Interviewer: The target is General stress protein FMN-binding split barrel domain-containing protein.

Target sequence: MTSDPTSVQKIAELAKGIDFAMLTTVDENGDFVSRPMAQQRTDFDGNLWFLSSRDSRKVAQLTANPRVGVALTSRDVWVSVNGTAEVLTDGDKAEELWSPQMEGWFPQGPRDDSVVVVKVTGETAEYWDTPGGLVASVLSLVKVKTTGERYHGNENEVVEL

Starting minibinder: DEDEFPITEAELFALRRAMAHQLRRLMDPNATVTVGETPGRYRLIFRWTRDGRPRTLVLTFRKREQ

Co-folded model of the target and the binder:
Amino acid sequence: MTSDPTSVQKIAELAKGIDFAMLTTVDENGDFVSRPMAQQRTDFDGNLWFLSSRDSRKVAQLTANPRVGVALTSRDVWVSVNGTAEVLTDGDKAEELWSPQMEGWFPQGPRDDSVVVVKVTGETAEYWDTPGGLVASVLSLVKVKTTGERYHGNENEVVEL
Amino acid sequence: DEDEFPITEAELFALRRAMAHQLRRLMDPNATVTVGETPGRYRLIFRWTRDGRPRTLVLTFRKREQ
Repeated sequence: MTSDPTSVQKIAELAKGIDFAMLTTVDENGDFVSRPMAQQRTDFDGNLWFLSSRDSRKVAQLTANPRVGVALTSRDVWVSVNGTAEVLTDGDKAEELWSPQMEGWFPQGPRDDSVVVVKVTGETAEYWDTPGGLVASVLSLVKVKTTGERYHGNENEVVEL
Repeated sequence: DEDEFPITEAELFALRRAMAHQLRRLMDPNATVTVGETPGRYRLIFRWTRDGRPRTLVLTFRKREQ
């Protein structure tokens, strides 16, 4: 039994039905800021990938504070991923993420200097996969090993929120 | 930040749960998220406390018909 690959696969399965993502960042005053992001149905591999403009407020916020939350929602599915983000200038990755819809947002193409990739590395995820249910499951997406700290949850533990 | 994203009522309630979870983990375990409704729009109203000061964020969505 492999807990990390199983946890990532579970989130990937749930994410196939997601309509949109909300990216939550922390601004320079320490305040919560959130906005919708275009999300394509792709296999979740522990990371979430977005395209953004280099000059956007979200990029400035992520550069100053990389802590993020991503809410993946649809009518029947709810997934919350907590992790860290980094902003990359990576034309090859931007092309990999590209779709026809992106031409309206980024008319100069995926390799233009104005296009950046936001990589979110997931650390934990919480999901709701019981219709109408109040029960969520918390998954660890990475192992955390530190002196004096204890990991309190199991990967497949059901936790009421 | 574009606030006129179209959303159904079911999606709004799912989003409320997810974002309340994130706000409570990131900012304030006592934070609240409530739903407001105006003609043609839904609002999610986030309230929390930081350094003893009340904070509010309002996200506005366009109602999407089924």

Designer: Every structure here is predicted, and every binding outcome is computed from those models rather than measured.

Interviewer: The first mutation is L57F, in the binder's fourth strand. What does the leucine touch?

Designer: That is unclear, since the starting design cannot be placed reliably. With L57F the modelled interface improves, making this the current lead. F57 lies against target F32, V33 and S34, probably covering that strand better than leucine can.

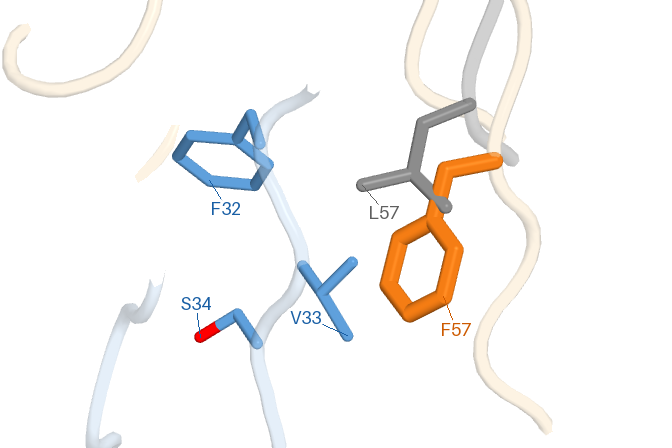
L57F beside target F32, V33 and S34, with the old side chain gray, the new orange and the target blue. Each close-up shows one of several predicted models, with close polar atoms joined by dashes; a bond that most other predictions lack is treated as absent in the text.

Interviewer: What about Q22V, in the binder's helix?

Designer: Q22 hydrogen-bonds to target T24 and touches A71. The modelled interface holds steady, and the lead keeps glutamine. Valine rests against target T24 and G69, while binder A18 reaches target A71 and binder R25 bonds to target T124, perhaps compensating.

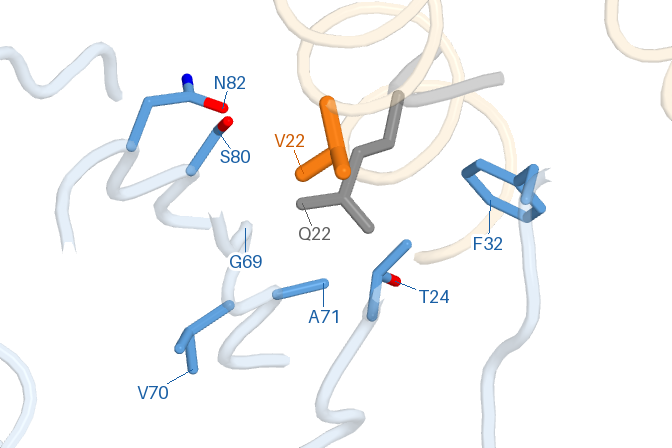
Q22V near target T24, G69 and A71.

Interviewer: And M19D, a helical turn away?

Designer: M19 sits against target M22 and F32. The modelled interface deteriorates sharply. No reliable pose remains, probably because burying a charge against hydrophobic side chains is costly.

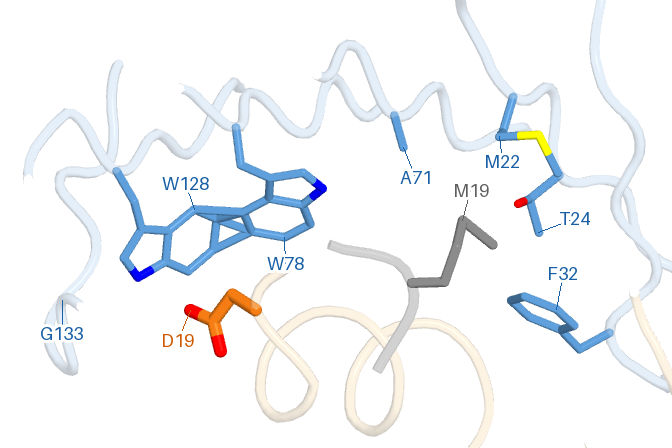
M19D, overlaid on the earlier pose, near target M22 and F32.

Interviewer: What does F57M do?

Designer: It replaces the ring lying along target F32, V33 and S34, and the modelled interface deteriorates. The binder's placement becomes uncertain, suggesting that flexible methionine cannot stand in for a flat, rigid ring.

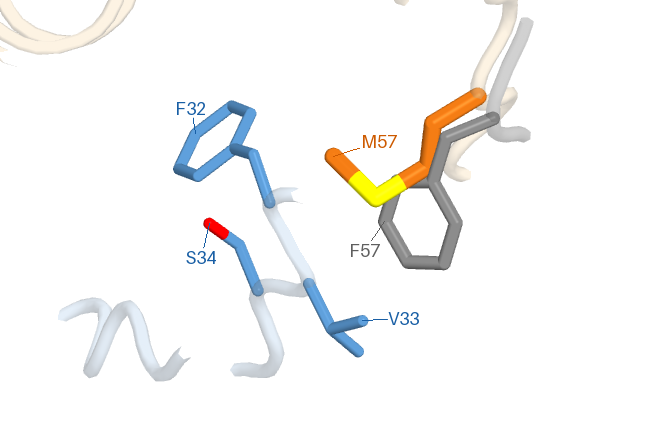
F57M beside target F32, V33 and S34.

Interviewer: How does M27Q fare?

Designer: M27, in the helix, touches target D31 and F32. In this mutant the modelled interface deteriorates. Glutamine still meets target F32 and hydrogen-bonds to the G30 backbone, but that apparently does not repay the loss of methionine's hydrophobic surface.

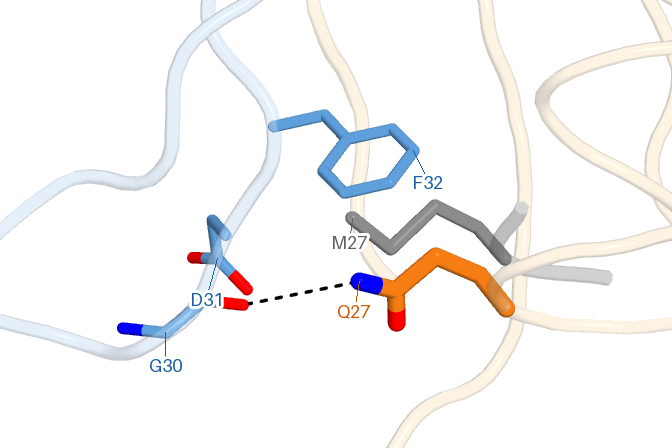
M27Q near target G30, D31 and F32.

Interviewer: What happens with A14N?

Designer: A14, early in the helix, only grazes target T73 and S74. The modelled interface improves greatly, and this mutant becomes the current lead. Asparagine hydrogen-bonds to the backbone of target S74 and R75 and rests on W78, so its amide probably anchors the helix to that loop. Binder E11 also gains contact with target S74, and binder L59 with target M22.

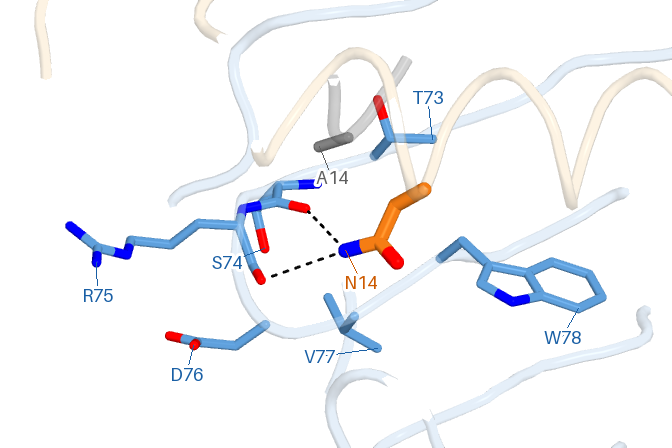
A14N among target T73, S74, R75 and W78.

Interviewer: And F46Q, in the third strand?

Designer: F46 leans on target F32. Here the modelled interface deteriorates severely. Glutamine merely brushes target S34, and binder M19 and F57 lose target F32 too, suggesting that the ring supports a whole hydrophobic cluster.

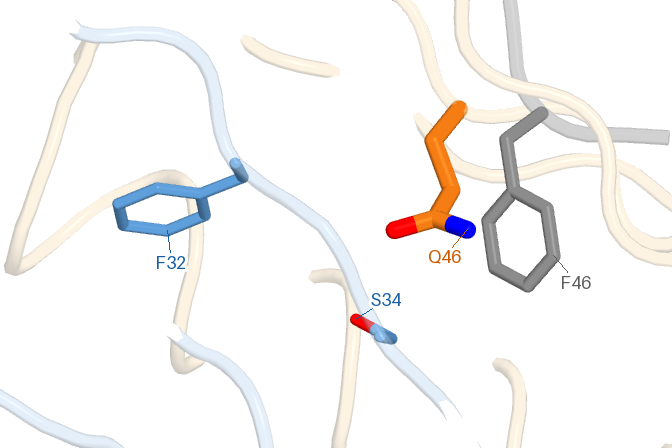
F46Q beside target F32 and S34.

Interviewer: Back in the helix, what about R25G?

Designer: R25 touches target N82. With glycine, the modelled interface deteriorates. The position keeps no consistent target contact, and glycine may also loosen the helix.

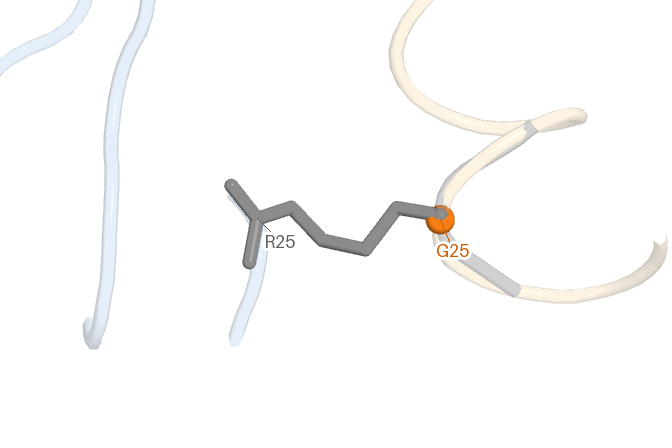
R25G, with the old binder overlaid on the new pose.

Interviewer: And next door, R24P?

Designer: R24 has no lasting contact with the target. The modelled interface deteriorates drastically, leaving no dependable pose. Proline lacks the backbone hydrogen that a helix needs, so it probably distorts the binding helix.

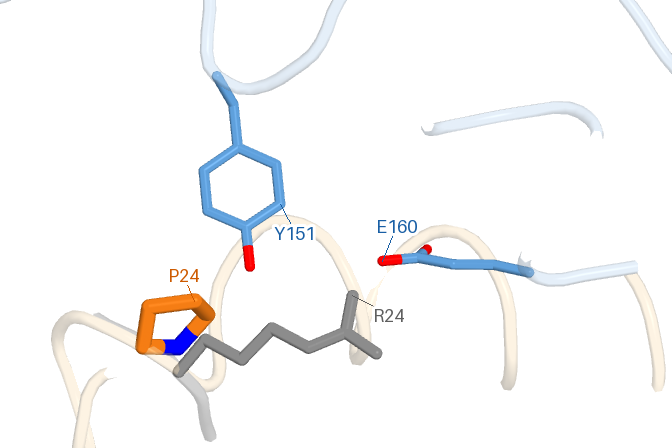
R24P, overlaid on the earlier pose, near target Y151 and E160.

Interviewer: What does F57M do now that the binder carries N14?

Designer: F57 still covers target F32, V33 and S34. The modelled interface deteriorates, this time by a wide margin. Methionine keeps target F32 and V33 but misses S34. Both backgrounds thus point to a preference for the broad ring.

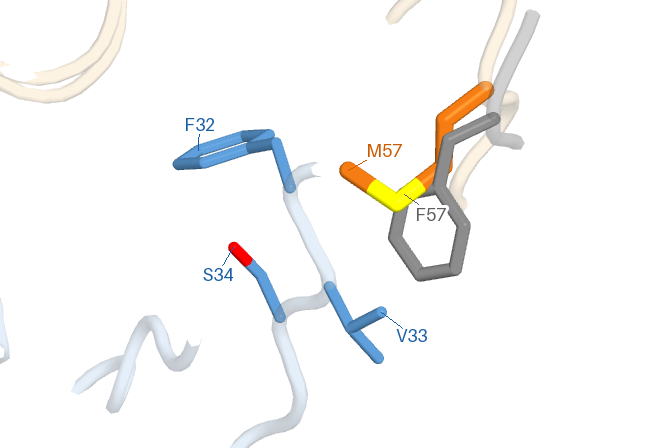
F57M beside target F32, V33 and S34.

Interviewer: How about R16A, in the helix?

Designer: R16 does not consistently touch the target. The modelled interface deteriorates steeply. Alanine makes no stable contact either, but the pose shifts, bringing binder A18 onto target A71 and binder H21 onto target W78. The contacts do not explain the loss.

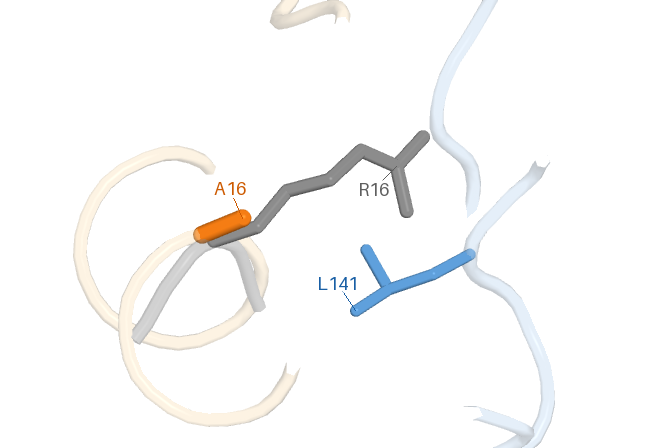
R16A near target L141, with the old binder overlaid on the new pose.

Interviewer: And F61D, in the fourth strand?

Designer: F61 rests on target M22. The modelled interface deteriorates greatly, and the binder can no longer be placed with confidence. As with M19D, a carboxylate probably suits this hydrophobic patch poorly.

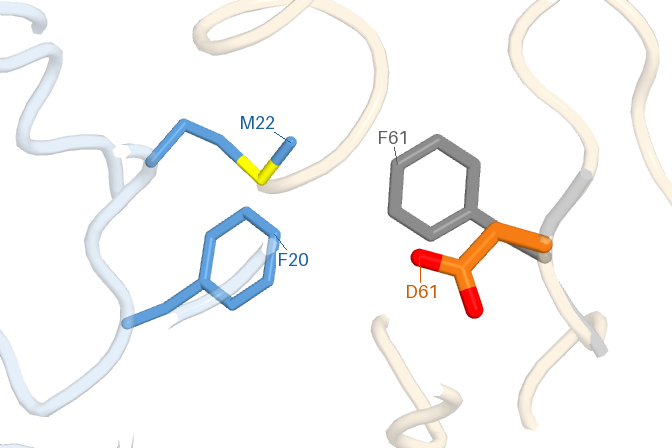
F61D, overlaid on the earlier pose, near target F20 and M22.

Interviewer: What comes of M27Y?

Designer: In the current lead, M27 touches target V26, D31 and F32. Tyrosine makes the modelled interface deteriorate sharply. It keeps only target V26, and binder M19 loses target F32. Together with M27Q, this suggests a site suited to a flexible, nonpolar chain.

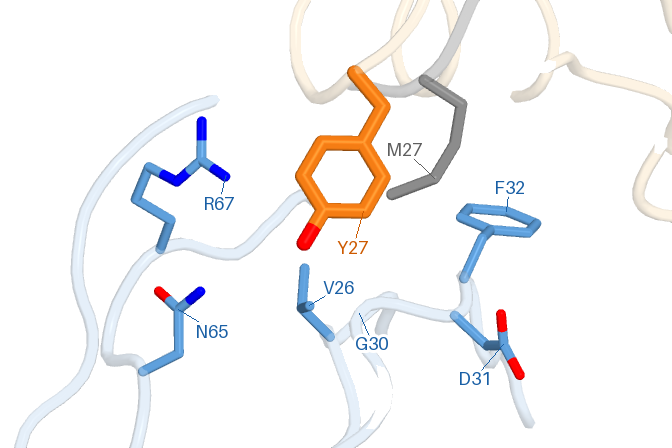
M27Y near target V26, D31 and F32.

Interviewer: What about F5I, in a binder loop?

Designer: F5 lies against target F20 and P36. The modelled interface is essentially unchanged, so the lead keeps phenylalanine. Isoleucine retains only target P36, while binder E11 gains target R75 and binder H21 gains target W78. A smaller hydrophobic residue seems tolerable here.

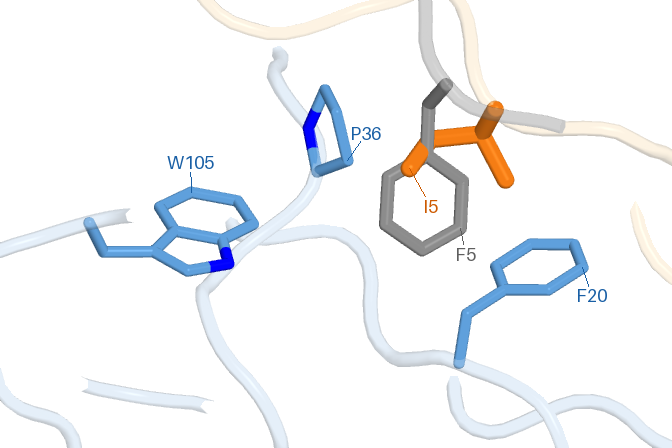
F5I beside target F20 and P36.

Interviewer: And Q22H?

Designer: Q22 now hydrogen-bonds to target T24, S80 and the V70 backbone, and touches G69. The modelled interface deteriorates heavily. Histidine bonds to target S80 and the V70 and A71 backbone, but loses T24. Valine, tolerated in an earlier lead, touches T24 without bonding, so the cause may be ring bulk or losing that contact altogether.

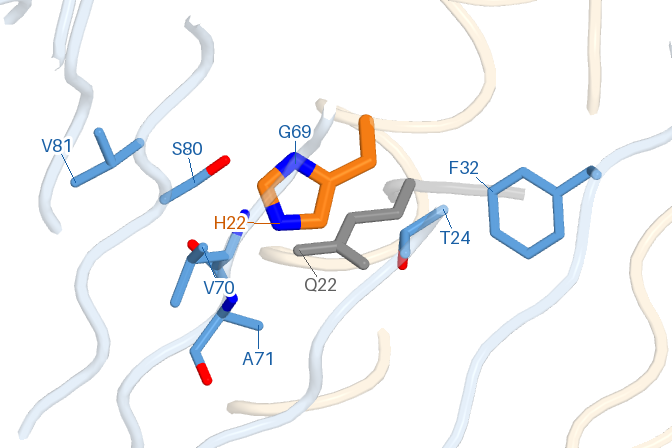
Q22H among target T24, V70, A71 and S80.

Interviewer: How does W48N turn out?

Designer: W48, in the third strand, covers target D31 and F32. Without it, the modelled interface deteriorates severely. Asparagine finds no steady partner, binder M19 and F46 lose target F32, and binder R50 stops resting on target G30. The large ring probably braces its neighbours.

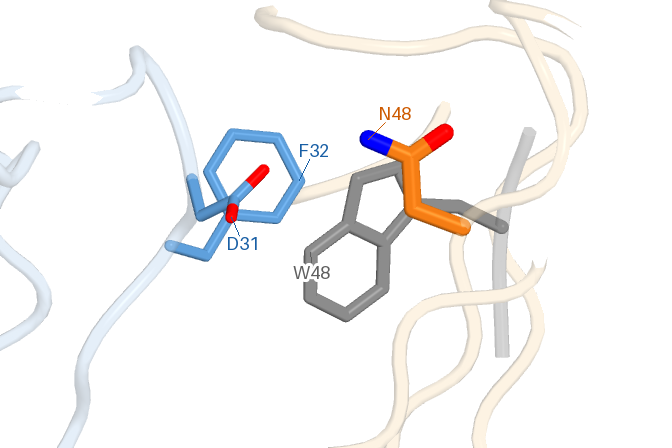
W48N beside target D31 and F32.

Interviewer: F46Y adds a hydroxyl to the ring touching target F32. What follows?

Designer: The modelled interface deteriorates. Tyrosine hydrogen-bonds to target S34 but leaves F32, as do binder M19 and F57. Both substitutions here disturb the cluster, though keeping a ring may explain why this one costs less than glutamine.

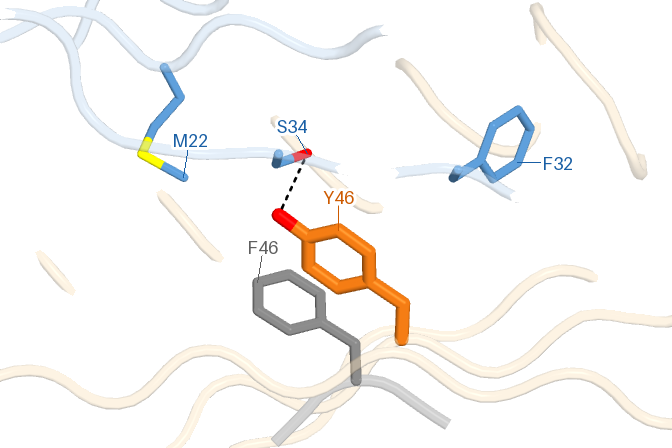
F46Y near target M22, F32 and S34.

Interviewer: And H21R, in the helix?

Designer: H21 touches and hydrogen-bonds to target E126. With arginine the modelled interface improves, and this mutant becomes the current lead. R21 forms a salt bridge with target E126 and reaches L161, probably benefiting from both its charge and its length.

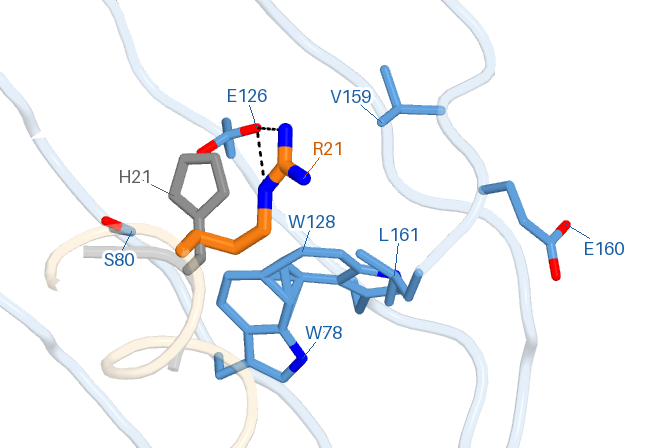
H21R near target E126 and L161.

Interviewer: Which design is best overall?

Designer: The one carrying L57F, A14N and H21R. Its modelled interface improves greatly over the start and is predicted with confidence.

Final sequence: DEDEFPITEAELFNLRRAMARQLRRLMDPNATVTVGETPGRYRLIFRWTRDGRPRTFVLTFRKREQ

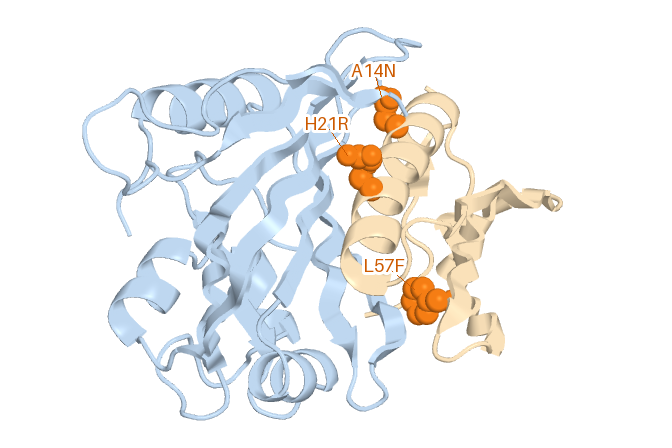
The final complex, with the target pale blue, the binder pale orange and the mutated side chains as orange spheres.

Interviewer: What does this target want from a binder?

Designer: The predictions favor hydrophobic cover over target M22 and F32 and their neighbours: methionines at binder positions 19 and 27, phenylalanines at 46, 57 and 61, and tryptophan at 48. Beside that patch, they favor matched polar groups: binder N14 for the backbone of target S74 and R75, binder R21 for target E126, and binder R25 for target N82. Binder position 22 takes glutamine, or valine in an earlier lead, and position 5 takes phenylalanine or isoleucine.

They disfavor charged or polar substitutions in the hydrophobic patch, even those that add a hydrogen bond, along with histidine at binder position 22 and proline or glycine in the helix. They also favor keeping binder R16, although it has no consistent target contact.